Interviewer: A tyrosine on a strand stands out at this site, offering a binder both its ring and its backbone. The target is 7,8-dihydroneopterin aldolase from the Bacteroidota/Chlorobiota group, and the binder is a nanobody, numbered sequentially along its chain.

Target: MKKSLTKLTIKNLEFYAFHGVKDEEKKLGGRYQMDLELYYDSTNAIANDKLSSALNFEDILYTIAGELSQKNFNLIETLAHQILSVVADNYPILSKAIVRIRKFNIPFKGILDYIETEQYFERD

Starting nanobody: QVQLVETGGGLVQAGGSLRLSCAASGRLFSFYTIAWFRQAPGTEREFVALINHKGETDYADSVKGRFVISRDNDKNMAYLQMNSLKSEDTAIYYCGAVLQFGTGPPYGEEHYAYWGQGTQVTVSS

Predicted starting complex, target first:
Amino acid sequence: MKKSLTKLTIKNLEFYAFHGVKDEEKKLGGRYQMDLELYYDSTNAIANDKLSSALNFEDILYTIAGELSQKNFNLIETLAHQILSVVADNYPILSKAIVRIRKFNIPFKGILDYIETEQYFERD
Amino acid sequence: QVQLVETGGGLVQAGGSLRLSCAASGRLFSFYTIAWFRQAPGTEREFVALINHKGETDYADSVKGRFVISRDNDKNMAYLQMNSLKSEDTAIYYCGAVLQFGTGPPYGEEHYAYWGQGTQVTVSS
């Protein structure tokens, strides 16, 4: 049997935040969604059928929330980069990760639904 | 997919105490900021207290020093201990929940994604 890296996906995670450059965004905040795709070797977790050998998505979300609790950003690109940095620094088992951030409360209401940025990292 | 249910409301004499509970169902409760809001007849919902995922708290000026918010993540519960109650505290109390990545206290009702049905608190003089 040929095996590739295992992909774990967190999809459509809703959150609220006060990111942005405009005063309205900083005061009123906005609604956001995140996708997070995480790639790792799950051989030990599958062989042992144990969560302690697997990637724990609840711990990842707690870590992101904690590490980002001290600051807001002007750009959703910066937010995405910071989320990737937190994930990369805290989870060395990951070979690759992709993040997508969607921002809904934008000043073009009625013209578009959201803007989205996508970023990734890969380890050598 | 978080469901919230408030309990512990009732009738109490001025100067008395009540403890409200907010029971959450669903996964990921420990990551959410939980808040209490209240609404008296003819008014908008107003912020009372919040507690974030790290246990940090904030309070409306009108309740500071009298109310204490807390949480028990193992039981998926949040609590509002209300002491030295006044007639002005009479309202329906709601708990709300929201996930945040960033800073900034979510003081507005529009910031919260999930709500309970509310519990009535009535303070008699």

How do they meet?

Designer: All structures and binding effects here are predicted, and none is an experimental result. The nanobody's CDR3 loop pairs with that tyrosine, Tyr16, and reaches between the target's strand and a helix. CDR1 and CDR2 lie against the helix, around target Tyr62.

Interviewer: What does the substitution His111→Phe do in CDR3?

Designer: It ranks worse than the start. Histidine rests against target Tyr16 and Phe18 and hydrogen-bonds to the backbone of target Leu28. With phenylalanine, no reliable arrangement emerges. Perhaps a larger, wholly nonpolar ring fits poorly here.

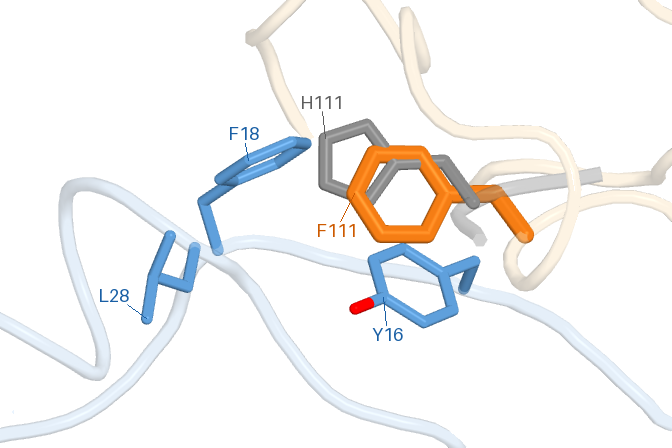
His111→Phe, old side chain gray and new orange, with target Tyr16, Phe18 and Leu28 in blue. Throughout, dashed lines are the polar contacts of just the one model drawn; only those that persist from model to model count as bonds in the text.

Interviewer: What about Phe31→His in CDR1, with Leu99→Asn, Pro106→Met and Glu110→Leu in CDR3?

Designer: Predicted binding is far weaker, and the placement is uncertain. In the starting design, Phe31 covers target Leu61 and Tyr62, and Leu99 covers Leu13 and Phe15. Polar replacements plausibly suit these greasy patches badly, though the round isolates neither.

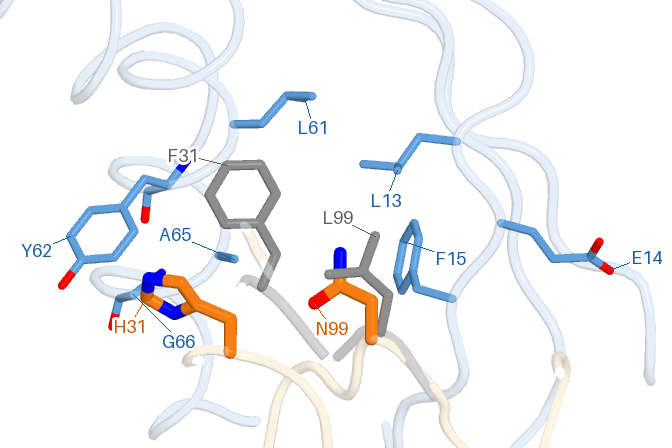
Leu99→Asn and Phe31→His with target Leu13, Phe15, Leu61 and Tyr62.

Interviewer: And His53→Leu in CDR2?

Designer: Predicted affinity is much higher, making this the running best. Leucine meets the same target residues, Tyr62 and Ala65, and probably suits their nonpolar surfaces better. Binder Lys54 also gains contact with target Gly66, and binder Thr103 gains a backbone hydrogen bond with Lys71.

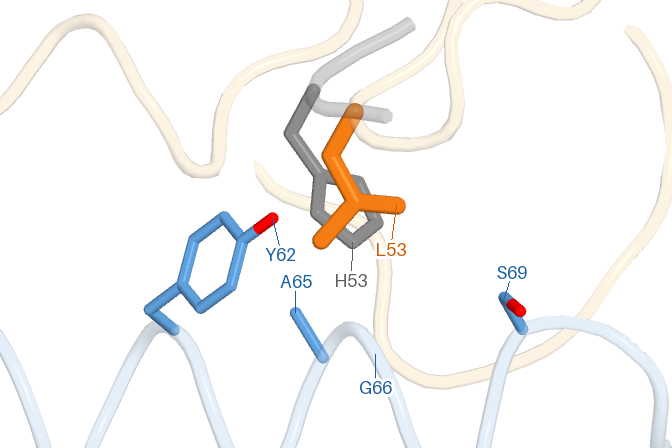
His53→Leu with target Tyr62, Ala65, Gly66 and Ser69.

Interviewer: On that design, how do Arg27→Ser, Phe31→Tyr, Leu53→Phe and Leu99→Gln fare?

Designer: They rank worse. In CDR1, Ser27 has only a hydrogen bond to target Glu58 where arginine makes a salt bridge, and Tyr31 loses touch with Glu58. Phe53 extends to target Gly66, while Gln99 keeps the backbone bond to Tyr16 but leaves Leu13. The lost charge pairing and nonpolar cover could both matter.

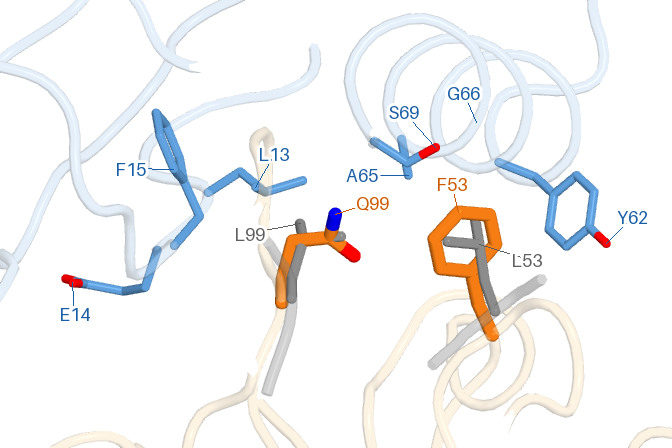
Leu99→Gln and Leu53→Phe with target Leu13, Phe15, Tyr62 and Ala65.

Interviewer: What happens with Ser30→Glu in CDR1?

Designer: Predicted affinity is far lower. Both residues lie against target Tyr62, so the contacts don't explain it. Repulsion from the target's nearby Glu58 is one possibility.

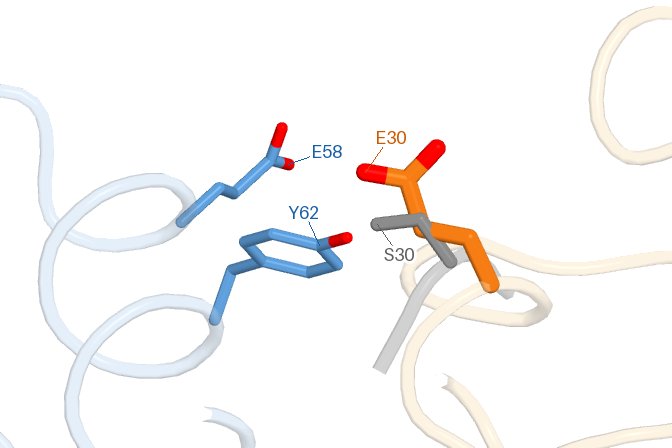
Ser30→Glu with target Glu58 and Tyr62.

Interviewer: Take Ser30→Ile, Lys54→Leu, Phe101→Leu and Gly102→Thr together.

Designer: That set ranks far worse, with no dependable model of the complex. In the running best, Lys54 hydrogen-bonds to target Gly66 and Ser69, which leucine's side chain cannot do. In CDR3, Phe101 occupies a hydrophobic pocket and Gly102 bonds to the backbone of target Leu68. Any of the substitutions could contribute.

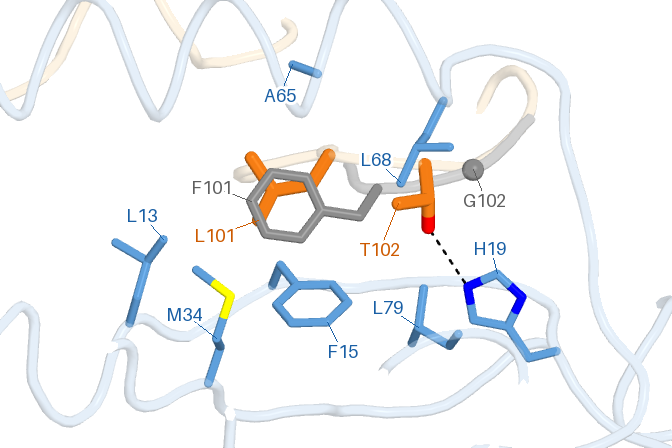
Phe101→Leu and Gly102→Thr with target Phe15, His19, Met34 and Leu68.

Interviewer: And Phe101→Leu with Glu56→Lys in CDR2?

Designer: Predicted binding is about the same, so the running best stays. Leu101 loses target Leu13 but keeps Phe15, Met34, Ile64, Ala65 and the backbone bond to His19. Position 56 goes from grazing target Gln70 to no lasting contact, and binder Lys54 loses its bond to Ser69. The pocket apparently doesn't require an aromatic ring.

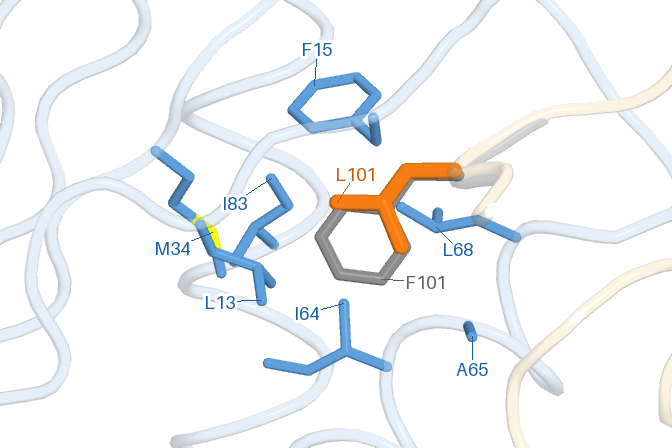
Phe101→Leu with target Leu13, Phe15, Met34, Ile64 and Ala65.

Interviewer: What comes of Arg27→Asn, Leu28→Arg, Leu53→Val and Gly102→Val?

Designer: Much weaker predicted binding, and no trustworthy placement. Asparagine cannot keep the salt bridge to target Glu58, which binder Leu28 also touches. Valine shortens the side chain facing target Tyr62 and adds bulk at 102. These effects can't be separated.

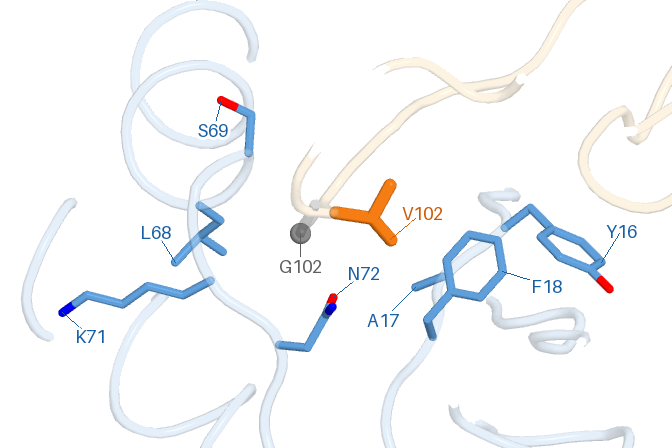
Gly102→Val with target Ala17, Leu68, Ser69 and Lys71.

Interviewer: What does Gly102→Asp do alone?

Designer: It ranks far worse, and the complex is again uncertain. Glycine brings its backbone against that of target Leu68. I infer that this spot has little room for a side chain, or needs a bend that glycine makes most easily.

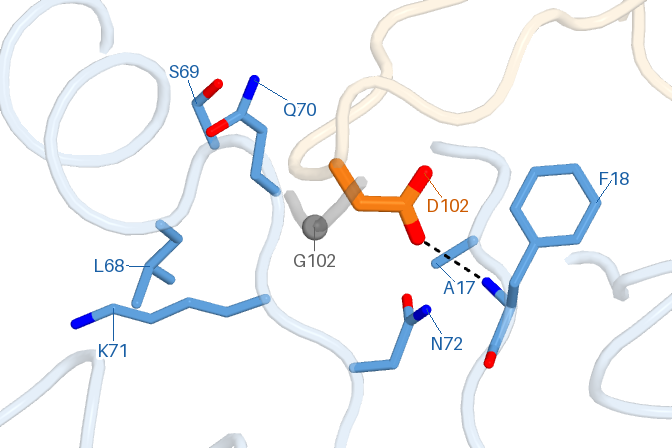
Gly102→Asp with target Ala17, Leu68, Ser69 and Lys71.

Interviewer: How about Thr103→Arg with His111→Val, both in CDR3?

Designer: Predicted affinity is higher, and both carry forward. Arg103 keeps threonine's contacts with target Gln70, Lys71 and Asn72, and now pairs backbone to backbone with Ser69. Val111 retains only Tyr16, so histidine's hydrogen bond looks dispensable. Binder Phe29 gains target Glu58, while Gly102 loses its bond to Leu68. Neither substitution can take sole credit.

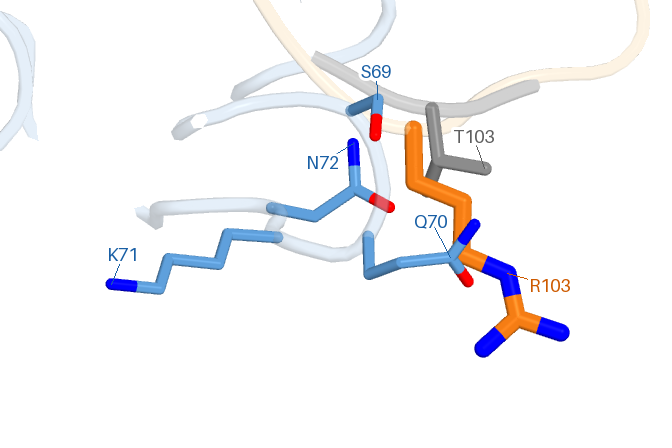
Thr103→Arg with target Ser69, Gln70, Lys71 and Asn72.

Interviewer: From there, what does Phe101→Trp give?

Designer: Far lower predicted affinity. Tryptophan touches more of the pocket, adding target Leu61, Leu68 and Ile83, and makes a backbone bond to Tyr16. But binder Phe29 loses Glu58, Ser30 loses Tyr62, and Lys54 loses its bond to Gly66. The large ring may shift the other loops along the helix, so more local contact need not help.

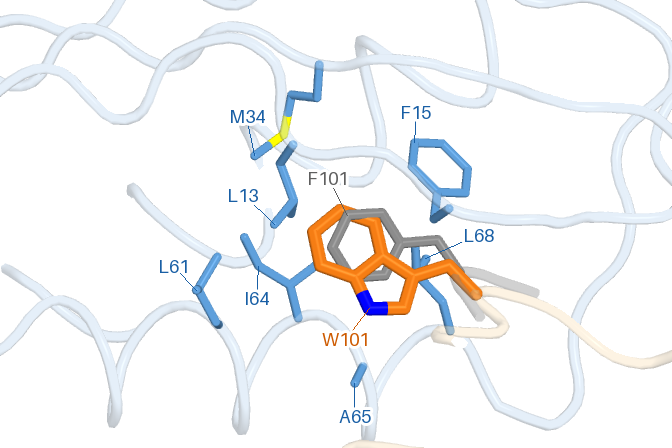
Phe101→Trp with target Phe15, Met34, Leu61, Ile64 and Leu68.

Interviewer: And Arg27→Asn, Leu53→Phe, Phe101→Tyr and Gly104→Leu?

Designer: The combination ranks much worse and yields no credible arrangement. It removes the salt bridge to target Glu58, enlarges the residue on Tyr62, and adds bulk where Gly104 skims Phe18. Tyrosine's hydroxyl may also suit the hydrophobic pocket poorly, but the cause is unresolved.

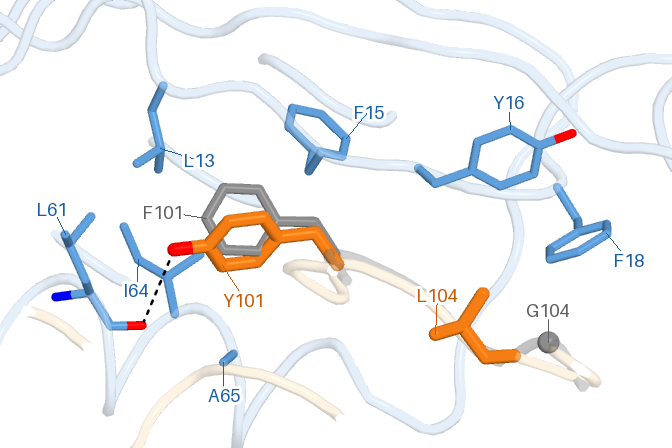
Phe101→Tyr and Gly104→Leu with target Phe15, Phe18, Ile64 and Ala65.

Interviewer: What about Gly102→Ala with Pro106→Asn?

Designer: Predicted binding is far weaker. Alanine presses on target Ala17, whereas glycine only brushes its surroundings, and position 106 still just grazes Phe18. Binder Arg103 stops packing against target Lys71, and Phe29 leaves Glu58. Even a methyl group may crowd position 102, although losing proline's rigidity could contribute.

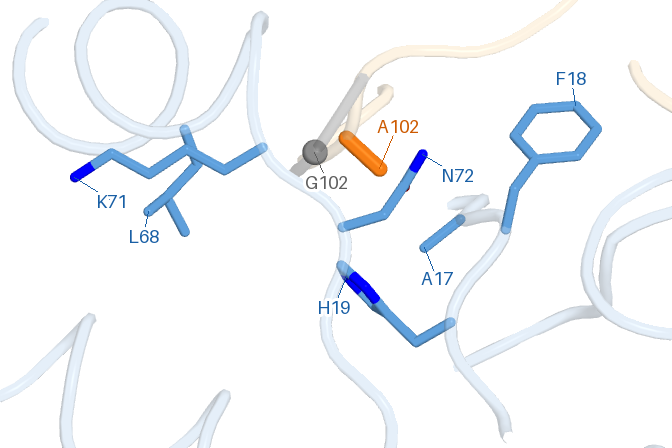
Gly102→Ala with target Ala17, His19, Leu68 and Lys71.

Interviewer: How do Arg103→Thr and Gly108→Arg compare?

Designer: Predicted affinity is essentially unchanged, and neither is kept. Threonine preserves the backbone bonds to target Ser69 and Lys71, suggesting that this contact depends mostly on the main chain. Arg108 adds hydrogen bonds to target Tyr16 and Leu28 where glycine has no steady contact, yet the pair brings no net gain.

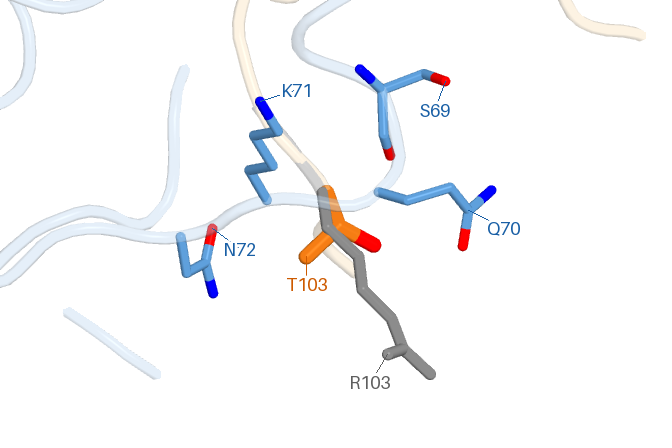
Arg103→Thr with target Ser69, Gln70, Lys71 and Asn72.

Interviewer: What about Gln100→Leu, Phe101→Leu, Pro106→Leu and Val111→Gln, all in CDR3?

Designer: Together they rank better and become the running best. Leu100 settles against target Phe18, which glutamine only skims. Leu101 gives up Leu13 and Met34 but adds a backbone bond to Tyr16. Leu106 remains peripheral, and Gln111 stays on Tyr16. Binder Phe29 gains target Phe57, while Arg103 loses its backbone bonds to Ser69 and Lys71. Covering Phe18 may help, but the gain belongs to the set.

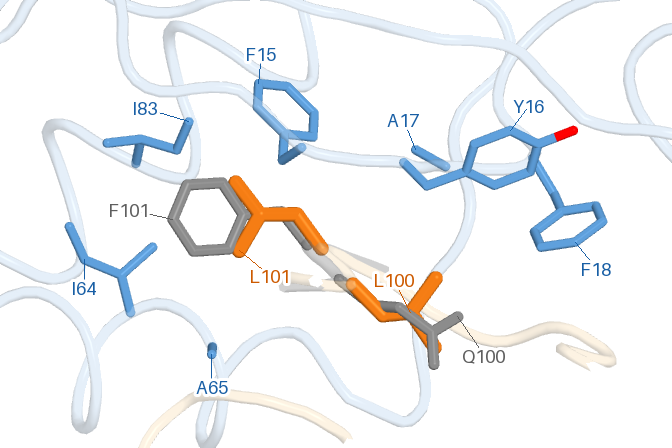
Phe101→Leu and Gln100→Leu with target Phe15, Tyr16, Phe18, Ile64 and Ala65.

Interviewer: Which design is best overall?

Designer: That one. It ranks far better than the start and has a confidently modelled interface. It carries His53→Leu, Gln100→Leu, Phe101→Leu, Thr103→Arg, Pro106→Leu and His111→Gln.

Final nanobody: QVQLVETGGGLVQAGGSLRLSCAASGRLFSFYTIAWFRQAPGTEREFVALINLKGETDYADSVKGRFVISRDNDKNMAYLQMNSLKSEDTAIYYCGAVLLLGRGPLYGEEQYAYWGQGTQVTVSS

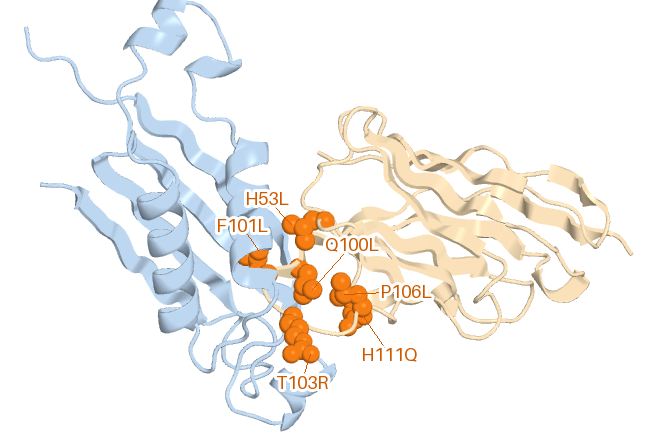
The final complex, with the target pale blue, the binder pale orange, and side chains that differ from the start as orange spheres.

Interviewer: What does this target want from a binder?

Designer: The predictions favor nonpolar side chains of moderate size. The clearest case is leucine at binder position 53, against target Tyr62 and Ala65. Leucine or phenylalanine suits the pocket at 101. With less direct evidence, leucines at 99 and 100 suit target Phe15 and Phe18, and Phe31 suits Leu61 and Tyr62.

Around that core, the favored designs keep CDR3 backbone bonds to target Tyr16, His19 and Asn72, with binder Arg27 and Ser30 facing Glu58 and Lys54 reaching Ser69. Position 103 accepts arginine or threonine. The predictions argue against replacing binder Gly102, and against tryptophan at 101, glutamate at 30 and phenylalanine at 111.